Client: Which surface of the target does this nanobody cover?

Consultant: A mostly helical face, with a hydrophobic patch bordered by charged side chains and loops. The target is a VapC family toxin from a type II toxin-antitoxin system of Algiphilus.

Client: Here is the target sequence: MKALVVDASIIIKWFIVDDEGDREQAVRLRDAIAQERLTALAPGLALYEVGNTLGRRIPEDAPLAMSALQRMPLRLCSPEPEEIERGLTLVREHGVTFYDAVYHAMALHREGQLITADRRYIDRVAATGSATLLADWSPT

And the starting nanobody: QVQLQESGGGLVQAGGSLRLSCVASGRSIAEAVMVWFRQAPGKERKFVAAIYLDVIKYAESVKGRFTISRDNAKNTVHLQMNSLKPEDTAVYYCHSYLLGDKPQYWGKGTQVTVSS

Computed backbone of the complex, before any changes:
Amino acid sequence: MKALVVDASIIIKWFIVDDEGDREQAVRLRDAIAQERLTALAPGLALYEVGNTLGRRIPEDAPLAMSALQRMPLRLCSPEPEEIERGLTLVREHGVTFYDAVYHAMALHREGQLITADRRYIDRVAATGSATLLADWSPT
Amino acid sequence: QVQLQESGGGLVQAGGSLRLSCVASGRSIAEAVMVWFRQAPGKERKFVAAIYLDVIKYAESVKGRFTISRDNAKNTVHLQMNSLKPEDTAVYYCHSYLLGDKPQYWGKGTQVTVSS
């Protein structure tokens, strides 16, 4: 069973409704994770990125949303040394930030798949593989 | 056009129980924060309980006596009220919103009266 790595852009869509066309995919992914039909991972960094965004965008509701996130069966992991090294290679080769690359590196090292809503990231790293835009994701 | 309709209020003796329901139409409650508030005569509305996804919160004054739950298939939220006290006498309002969304919706309320 391949692990899915989700980034902050995915998690934020679970709590803040936007008018982008990928909300249905975000909800399906959230529900699959909550029901434990998928194994989902993220680096611990995800908690800080989501907390920062929710605290700025929905300050009165951010504590409730973070409580819901922390009850999800989403495994927050520390990057392994090999994942840090892979992440830095992605930074060097593609000019992406390490903050973004560490999610992808985790997916690469664990033979899983990064799911992200960040099209700019996908466009920069497309040839590397193991990254899927949320809009193109399906649960099969 | 979201509408909320409460039911289940009434007159009950202290120590008794009531079950309130709030049926929503016009929007699924599965993604919403659903809240019960109550308002005693001459007082401000006060928080009672909330449910959002699998997170449940209670006011300290009702903890252990009231239970909030939801039935997404019937688009309904319930408030089971046990061990009622005269101090629980109020109009109980159902309230609904999506996180970060501007429109907030209120029911018309249902009266709960607890006699000593």
């Amino acid at each position: 069973m391949k692990a899915l790595v989700v980034d902050a852009s995915i998690i934020i869509k679970w709590f803040i409704v936007d008018d982008e066309g990928d909300r249905e995919q975000a909800v399906r992914l959230r529900d699959a994770i909550a029901q434990e039909r998928l194994t989902a991972l993220a680096p611990g960094l995800a908690l800080y990125e989501v907390g920062n965004t929710l605290g700025r965008r929905i300050p009165e509701d951010a504590p409730l949303a973070m409580s819901a996130l922390q009850r999800m069966p989403l495994r927050l992991c520390s990057p392994e040394p090999e994942e840090i090294e892979r992440g830095l290679t992605l930074v060097r080769e593609h000019g992406v930030t390490f903050y973004d690359a560490v999610y992808h590196a985790m997916a690469l090292h664990r033979e899983g798949q990064l799911i992200t809503a960040d099209r700019r990231y996908i466009d920069r790293v497309a040839a590397t593989g193991s990254a899927t835009l949320l809009a193109d994701w399906s649960p099969t | 056009q979201v509408q909320l309709q409460e039911s289940g209020g009434g007159l009950v003796q202290a120590g008794g129980s009531l079950r309130l329901s709030c049926v929503a139409s016009g929007r699924s409650i599965a993604e919403a924060v659903m809240v019960w508030f109550r308002q005693a005569p001459g007082k401000e509305r006060k928080f009672v309980a909330a449910i959002y996804l699998d997170v449940i919160k209670y006011a300290e004054s009702v903890k252990g006596r009231f239970t909030i739950s939801r039935d997404n298939a019937k688009n309904t939220v319930h408030l089971q009220m046990n061990s009622l006290k005269p101090e629980d006498t109020a109009v109980y309002y159902c309230h609904s919103y999506l996180l970060g969304d501007k429109p907030q919706y209120w029911g018309k309320g249902t009266q709960v009266t607890v006699s000593s």

Consultant: Numbering runs sequentially along each chain, without an antibody scheme. All the structures and binding effects we discuss come from computation rather than experiment. Each design is compared with the parent, the best one so far.

Client: Gly100, in the binder's CDR3, only grazes the target's Ile58 and Asp61. Should I worry that Gly100Pro might wreck binding?

Consultant: Yes, binding is predicted to worsen greatly, and no reliable bound arrangement emerges. Proline may forbid a backbone shape that glycine allows. The starting design remains the parent.

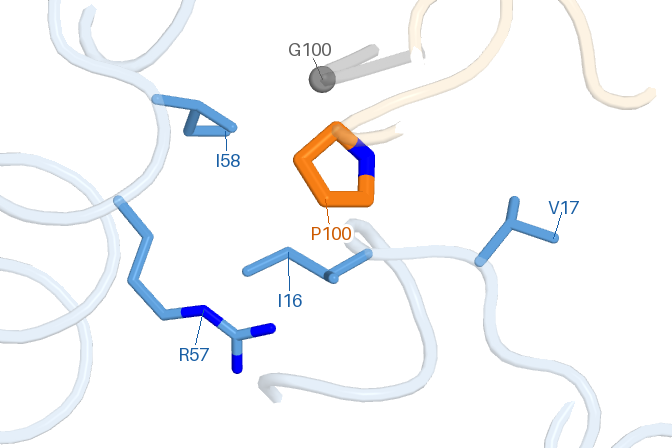
Gly100Pro, with the old residue in gray, the new one in orange, and target residues Ile16, Val17, Arg57 and Ile58 in blue. The close-ups each come from a single predicted structure, whose polar contacts are dashed; the discussion ignores those that don't recur across predictions.

Client: Also in CDR3, Tyr97 touches and hydrogen-bonds to the target's Asp61, while Leu99 rests against its Phe15, Asp61 and Ala65. Is Tyr97His + Leu99Met a gain or a loss?

Consultant: A predicted gain, making this the parent. His97 keeps the Asp61 contacts, and Met99 adds the target's Ile58. The binder's Lys57 meets target Leu64 and its Gly100 backbone bonds to Asp61, though its Glu31 loses a salt bridge to target Arg23. Flexible methionine may fit the patch better, but this design cannot separate the two substitutions.

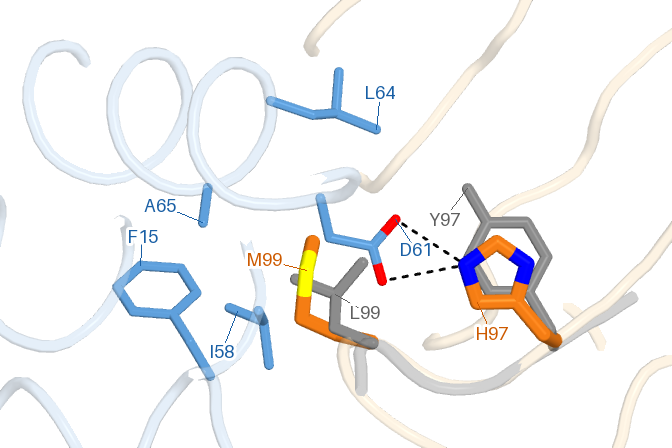
Tyr97His + Leu99Met with target residues Phe15, Ile58, Asp61, Leu64 and Ala65.

Client: Val55, in CDR2, lies against the target's Leu64, Ser67 and Ala68. What does Val55Glu do to the strength of the complex?

Consultant: It weakens it sharply in the model, so valine stays. Glu55 keeps those neighbors and forms a salt bridge with target Arg71, but the binder's Asp54 loses its own bridge and packing there. The design seems to trade one bridge for another while putting a charge on a largely nonpolar surface.

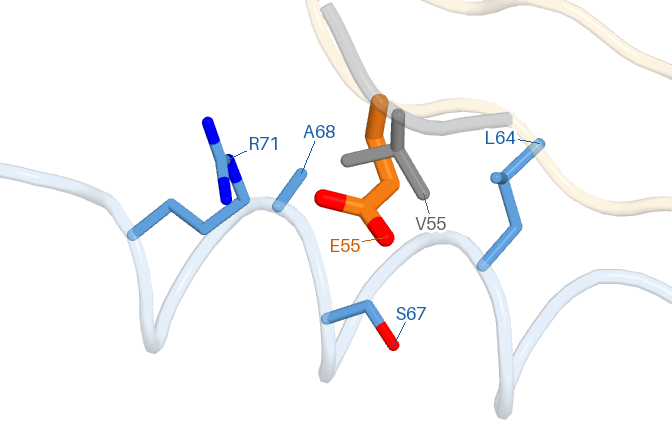
Val55Glu with target residues Leu64, Ser67, Ala68 and Arg71.

Client: Given that Asp54 in CDR2 touches Arg71 and pairs with its charge, does Asp54Asn weaken or strengthen binding?

Consultant: Neither; predicted binding is about steady, and the parent is unchanged. Asn54 still touches Arg71 without the salt bridge, while binder Glu31 regains its bridge to Arg23. Either the Asp54 bridge is worth little, or the two changes offset each other.

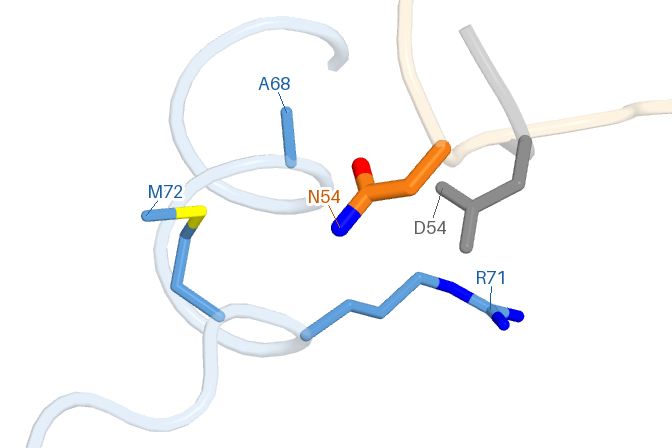
Asp54Asn beside the target's Ala68, Arg71 and Met72.

Client: The binder's Met99 contacts target Phe15, Ile58, Asp61 and Ala65. Estimate whether Met99Gln improves, impairs or maintains binding.

Consultant: It is expected to impair it severely, so methionine stays. Gln99 loses Phe15 and Ala65, and the Gly100 backbone bond to Asp61 disappears, although Glu31 again bridges to Arg23. Glutamine has a similar length but is probably too polar for this patch.

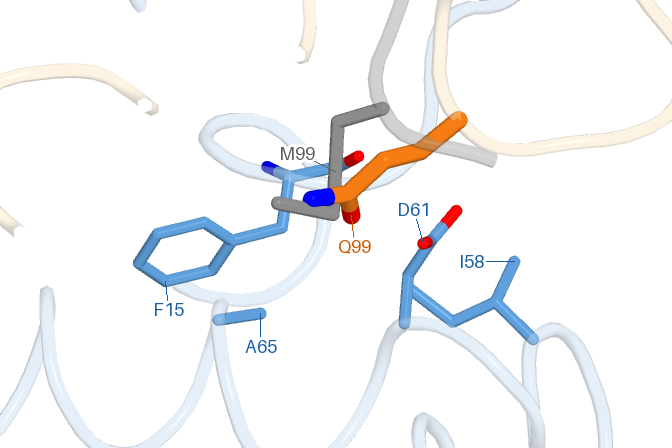
Met99Gln with target residues Phe15, Ile58, Asp61 and Ala65.

Client: Leu98, in CDR3, hardly reaches the target's Asp61. Label Leu98Tyr as gain, loss or neutral.

Consultant: A large predicted gain, and it becomes the parent. Tyr98 itself only brushes target Val17, but Met99 now makes a backbone-to-backbone hydrogen bond with that residue. The Glu31 bridge to Arg23 returns, and Gly100 gives up its bond to Asp61. Tyrosine may act indirectly, by settling the loop into a better position.

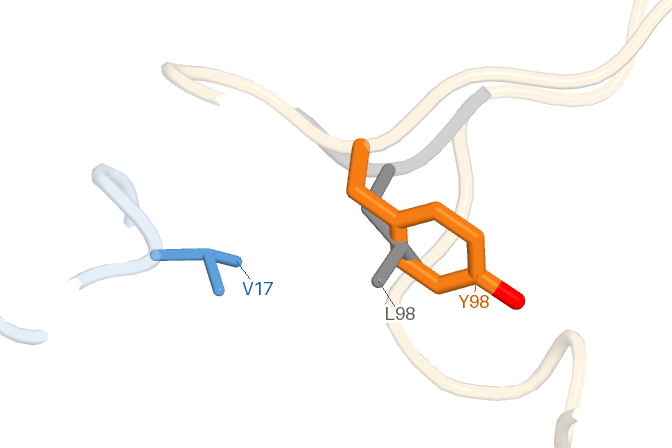
Leu98Tyr beside the target's Val17.

Client: Val33, in CDR1, sits against target Leu64. I'm worried Val33His might ruin binding. Should I be?

Consultant: Yes, the prediction is much worse, and valine is kept. His33 still touches Leu64, but binder Lys57 loses that contact, and Met99 loses Phe15 and Ile58. New contacts from Asp54 and Val55 to target Arg71, and from Gly100 to Asp61, do not compensate. The larger, more polar ring probably shifts the binder on the hydrophobic patch.

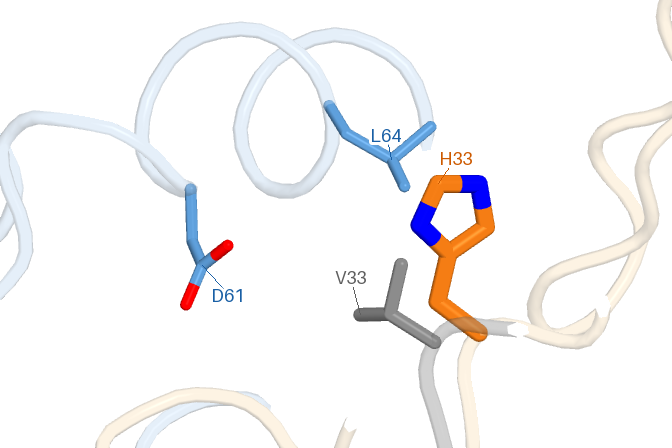
Val33His with target residues Asp61 and Leu64.

Client: In this parent, Met99 touches the target's Phe15, Ile58, Asp61, Leu64 and Ala65, besides bonding to Val17. In your view, is Met99Leu a gain or a loss?

Consultant: A large computed loss, so Met99 remains. Leucine holds Phe15, Ile58 and Asp61, but loses Leu64, Ala65 and the backbone bond. Hydrophobicity alone seems insufficient, and methionine's unbranched shape probably matters too.

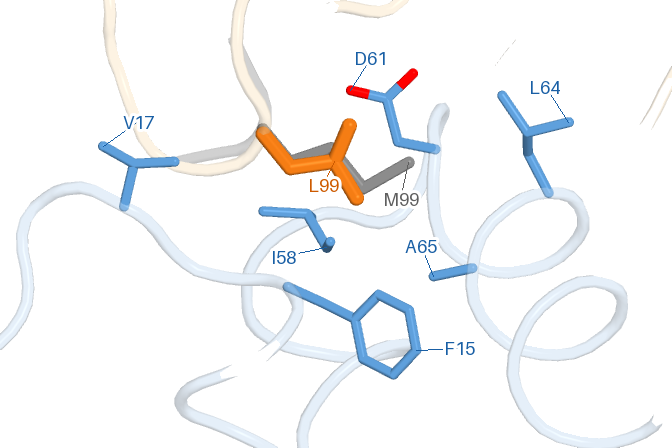
Met99Leu among target residues Phe15, Val17, Ile58, Asp61, Leu64 and Ala65.

Client: The binder's His97 touches and hydrogen-bonds to target Asp61. What does His97Tyr do to the strength of the complex?

Consultant: It is predicted to weaken it, so histidine stays. Tyrosine makes the same kinds of contact with Asp61, which leaves the difference unexplained.

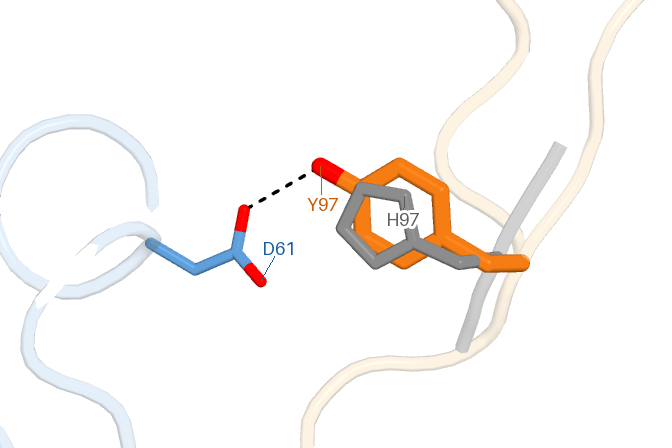
His97Tyr beside the target's Asp61.

Client: The binder's Gly100 now skims target Ile16, Val17 and Ile58. Does Gly100Glu weaken or strengthen binding?

Consultant: It greatly weakens modelled binding and is dropped. Glu100 presses against Val17, but Met99 loses its backbone bond there, and Val55 loses Leu64. Together with the proline result, this suggests that the loop needs glycine's small size or backbone freedom.

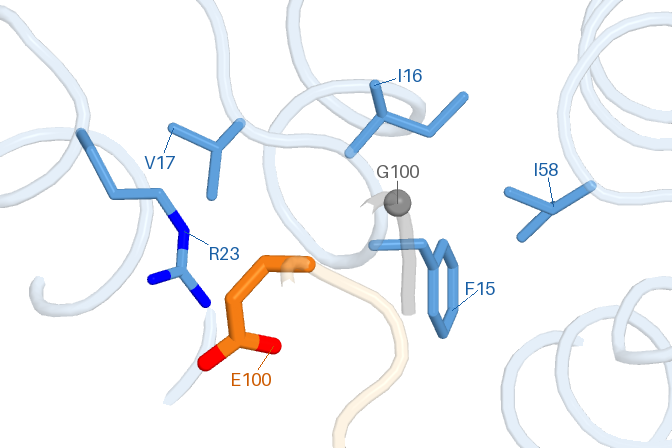
Gly100Glu with target residues Phe15, Ile16, Val17, Arg23 and Ile58.

Client: Estimate the effect of Val55Ala, where the binder's valine covers target Leu64, Ser67 and Ala68.

Consultant: It is expected to impair binding, so the parent stands. Alanine keeps those neighbors, but the Asp54 salt bridge goes, and both Lys57 and Met99 lose contact with Leu64. Valine's bulk may support the packing around it.

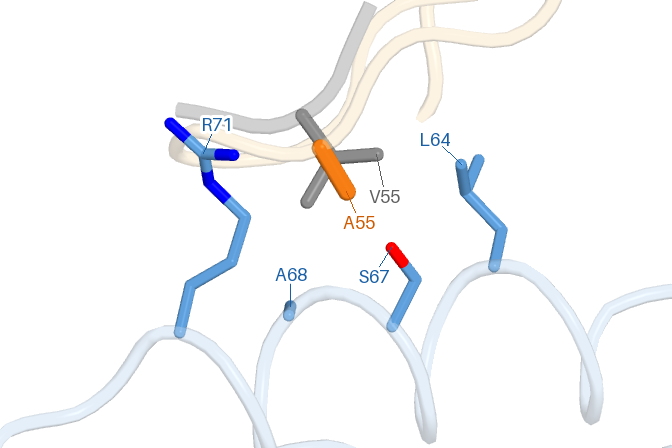
Val55Ala with target residues Leu64, Ser67, Ala68 and Arg71.

Client: Met99 spans the target patch around Phe15, Ile58 and Leu64 and bonds to Val17. Label Met99Tyr as gain, loss or neutral.

Consultant: A large predicted loss, and methionine is retained. The model cannot place this binder with confidence, so its contacts are unknown. A rigid aromatic ring is plausibly too bulky for the space.

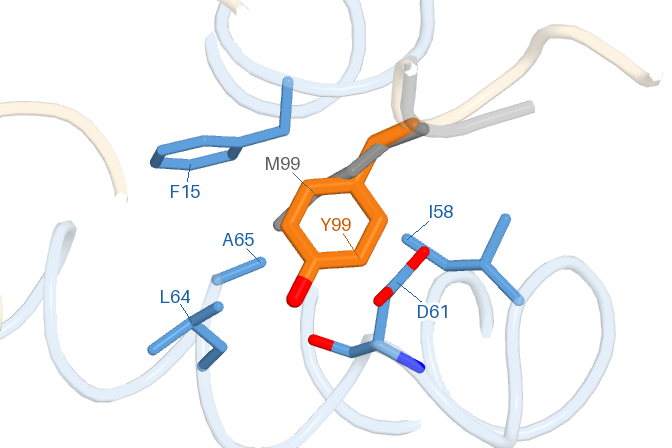
Met99Tyr laid onto the parent's pose, with target residues Phe15, Ile58, Asp61, Leu64 and Ala65.

Client: Leu53, in CDR2, leans on target Phe15, and Tyr98 lightly touches Val17. Should I worry about Leu53Phe + Tyr98Val?

Consultant: Yes, binding is predicted to worsen, and neither is kept. Phe53 leaves Phe15 and only grazes target Arg30, while Val98 brushes Val17 and Asp61. Met99 loses Ile58 and its Val17 bond, and Gly100 bonds to Asp61 again. That fits the idea that Tyr98 positions the loop, but either substitution could be responsible.

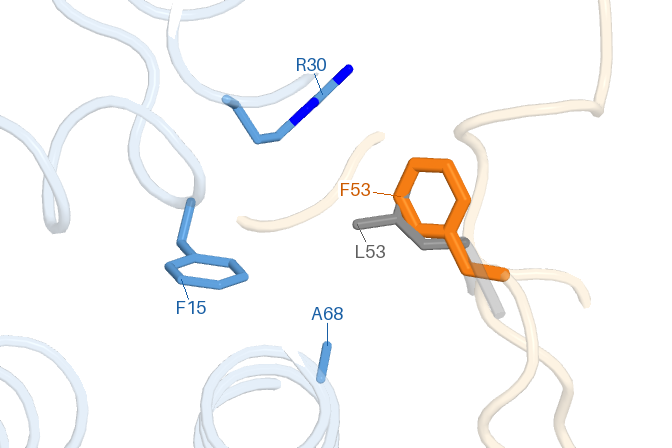
Leu53Phe with target residues Phe15, Arg30 and Ala68.

Client: Val55 meets the target's Leu64, Ser67 and Ala68, and His97 bonds to its Asp61. Would you call Val55Ile + His97Tyr a gain or a loss?

Consultant: A large loss in the predictions, leaving the parent as it is. Ile55 adds target Arg71 and Tyr97 keeps the Asp61 contacts, but Lys57 loses Leu64. His97Tyr alone costs less, so isoleucine probably adds to the penalty, perhaps through crowding.

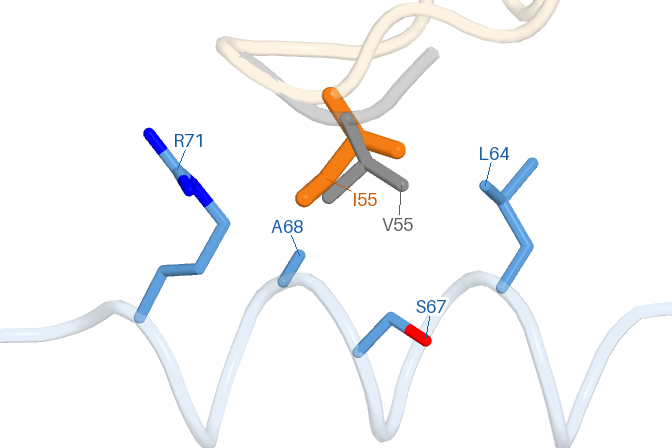
Val55Ile with target residues Leu64, Ser67, Ala68 and Arg71.

Client: The binder's Asp54 lies against target Arg71 and forms a salt bridge with it. What does Asp54Trp do to the strength of the complex?

Consultant: It strengthens the modelled complex, and this becomes the parent. Trp54 gives up the bridge but contacts the target's Arg30, Ala34, Ala68, Arg71 and Met72, and hydrogen-bonds to the Ala68 backbone. Binder Leu53 also gains Arg30. The broad indole ring, with its NH donor, probably repays the lost charge pair by covering more surface.

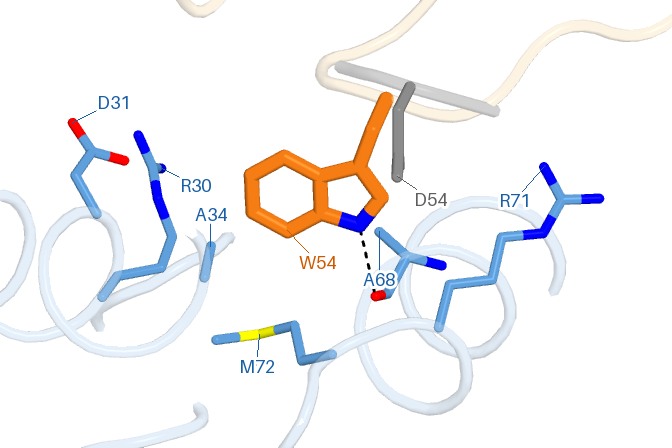
Asp54Trp among target residues Arg30, Asp31, Ala34, Ala68, Arg71 and Met72.

Client: Val55 now touches target Arg71 as well as Leu64, Ser67 and Ala68. Does Val55Tyr weaken or strengthen binding?

Consultant: It weakens predicted binding, so valine stays. Tyr55 keeps the same neighbors and Gly100 regains its Asp61 bond, but the binder's Leu53, Lys57 and His97 lose their packing against Phe15, Leu64 and Asp61, respectively. The large ring may nudge the binder out of place.

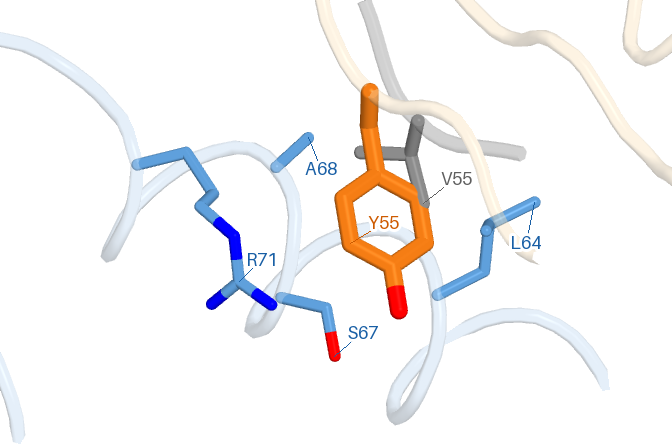
Val55Tyr with target residues Leu64, Ser67, Ala68 and Arg71.

Client: Which design is best overall?

Consultant: The one carrying Asp54Trp + Tyr97His + Leu98Tyr + Leu99Met. It is predicted to bind far better than the start, with a confidently modelled interface.

Its sequence is: QVQLQESGGGLVQAGGSLRLSCVASGRSIAEAVMVWFRQAPGKERKFVAAIYLWVIKYAESVKGRFTISRDNAKNTVHLQMNSLKPEDTAVYYCHSHYMGDKPQYWGKGTQVTVSS

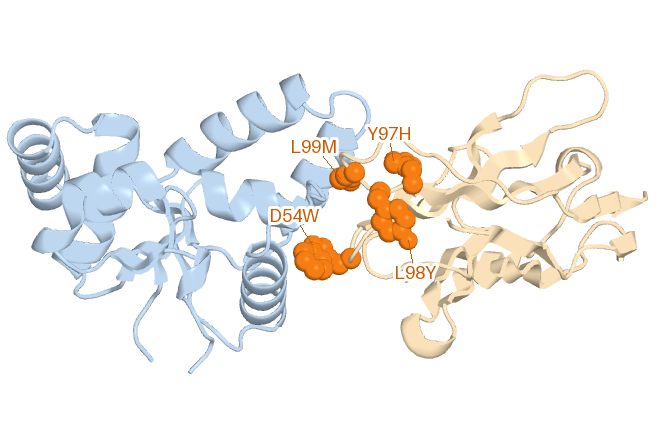
The whole final complex, with the target in pale blue, the binder in pale orange and the side chains that differ from the start as orange spheres.

Client: What does this target want from a binder?

Consultant: The predictions favor closely fitted hydrophobic cover over the target's Phe15, Ile58, Leu64, Ala65 and Ala68. In CDR3, that means flexible, nonpolar methionine at 99, flanked by Tyr98 and Gly100, which seem to let its backbone pair with target Val17. Histidine is preferred to tyrosine at 97, facing target Asp61. In CDR2, they favor a broad aromatic with a hydrogen-bond donor at 54 and compact valine at 55. The binder's Val33, Tyr52, Leu53 and Lys57 complete the packing, while its Glu31 pairs with target Arg23 and Arg30.

They argue against polar, branched or aromatic replacements at 99, proline or glutamate at 100, histidine at 33, and a charged, smaller or larger side chain at 55. Judge any added contact by what it costs elsewhere in the interface.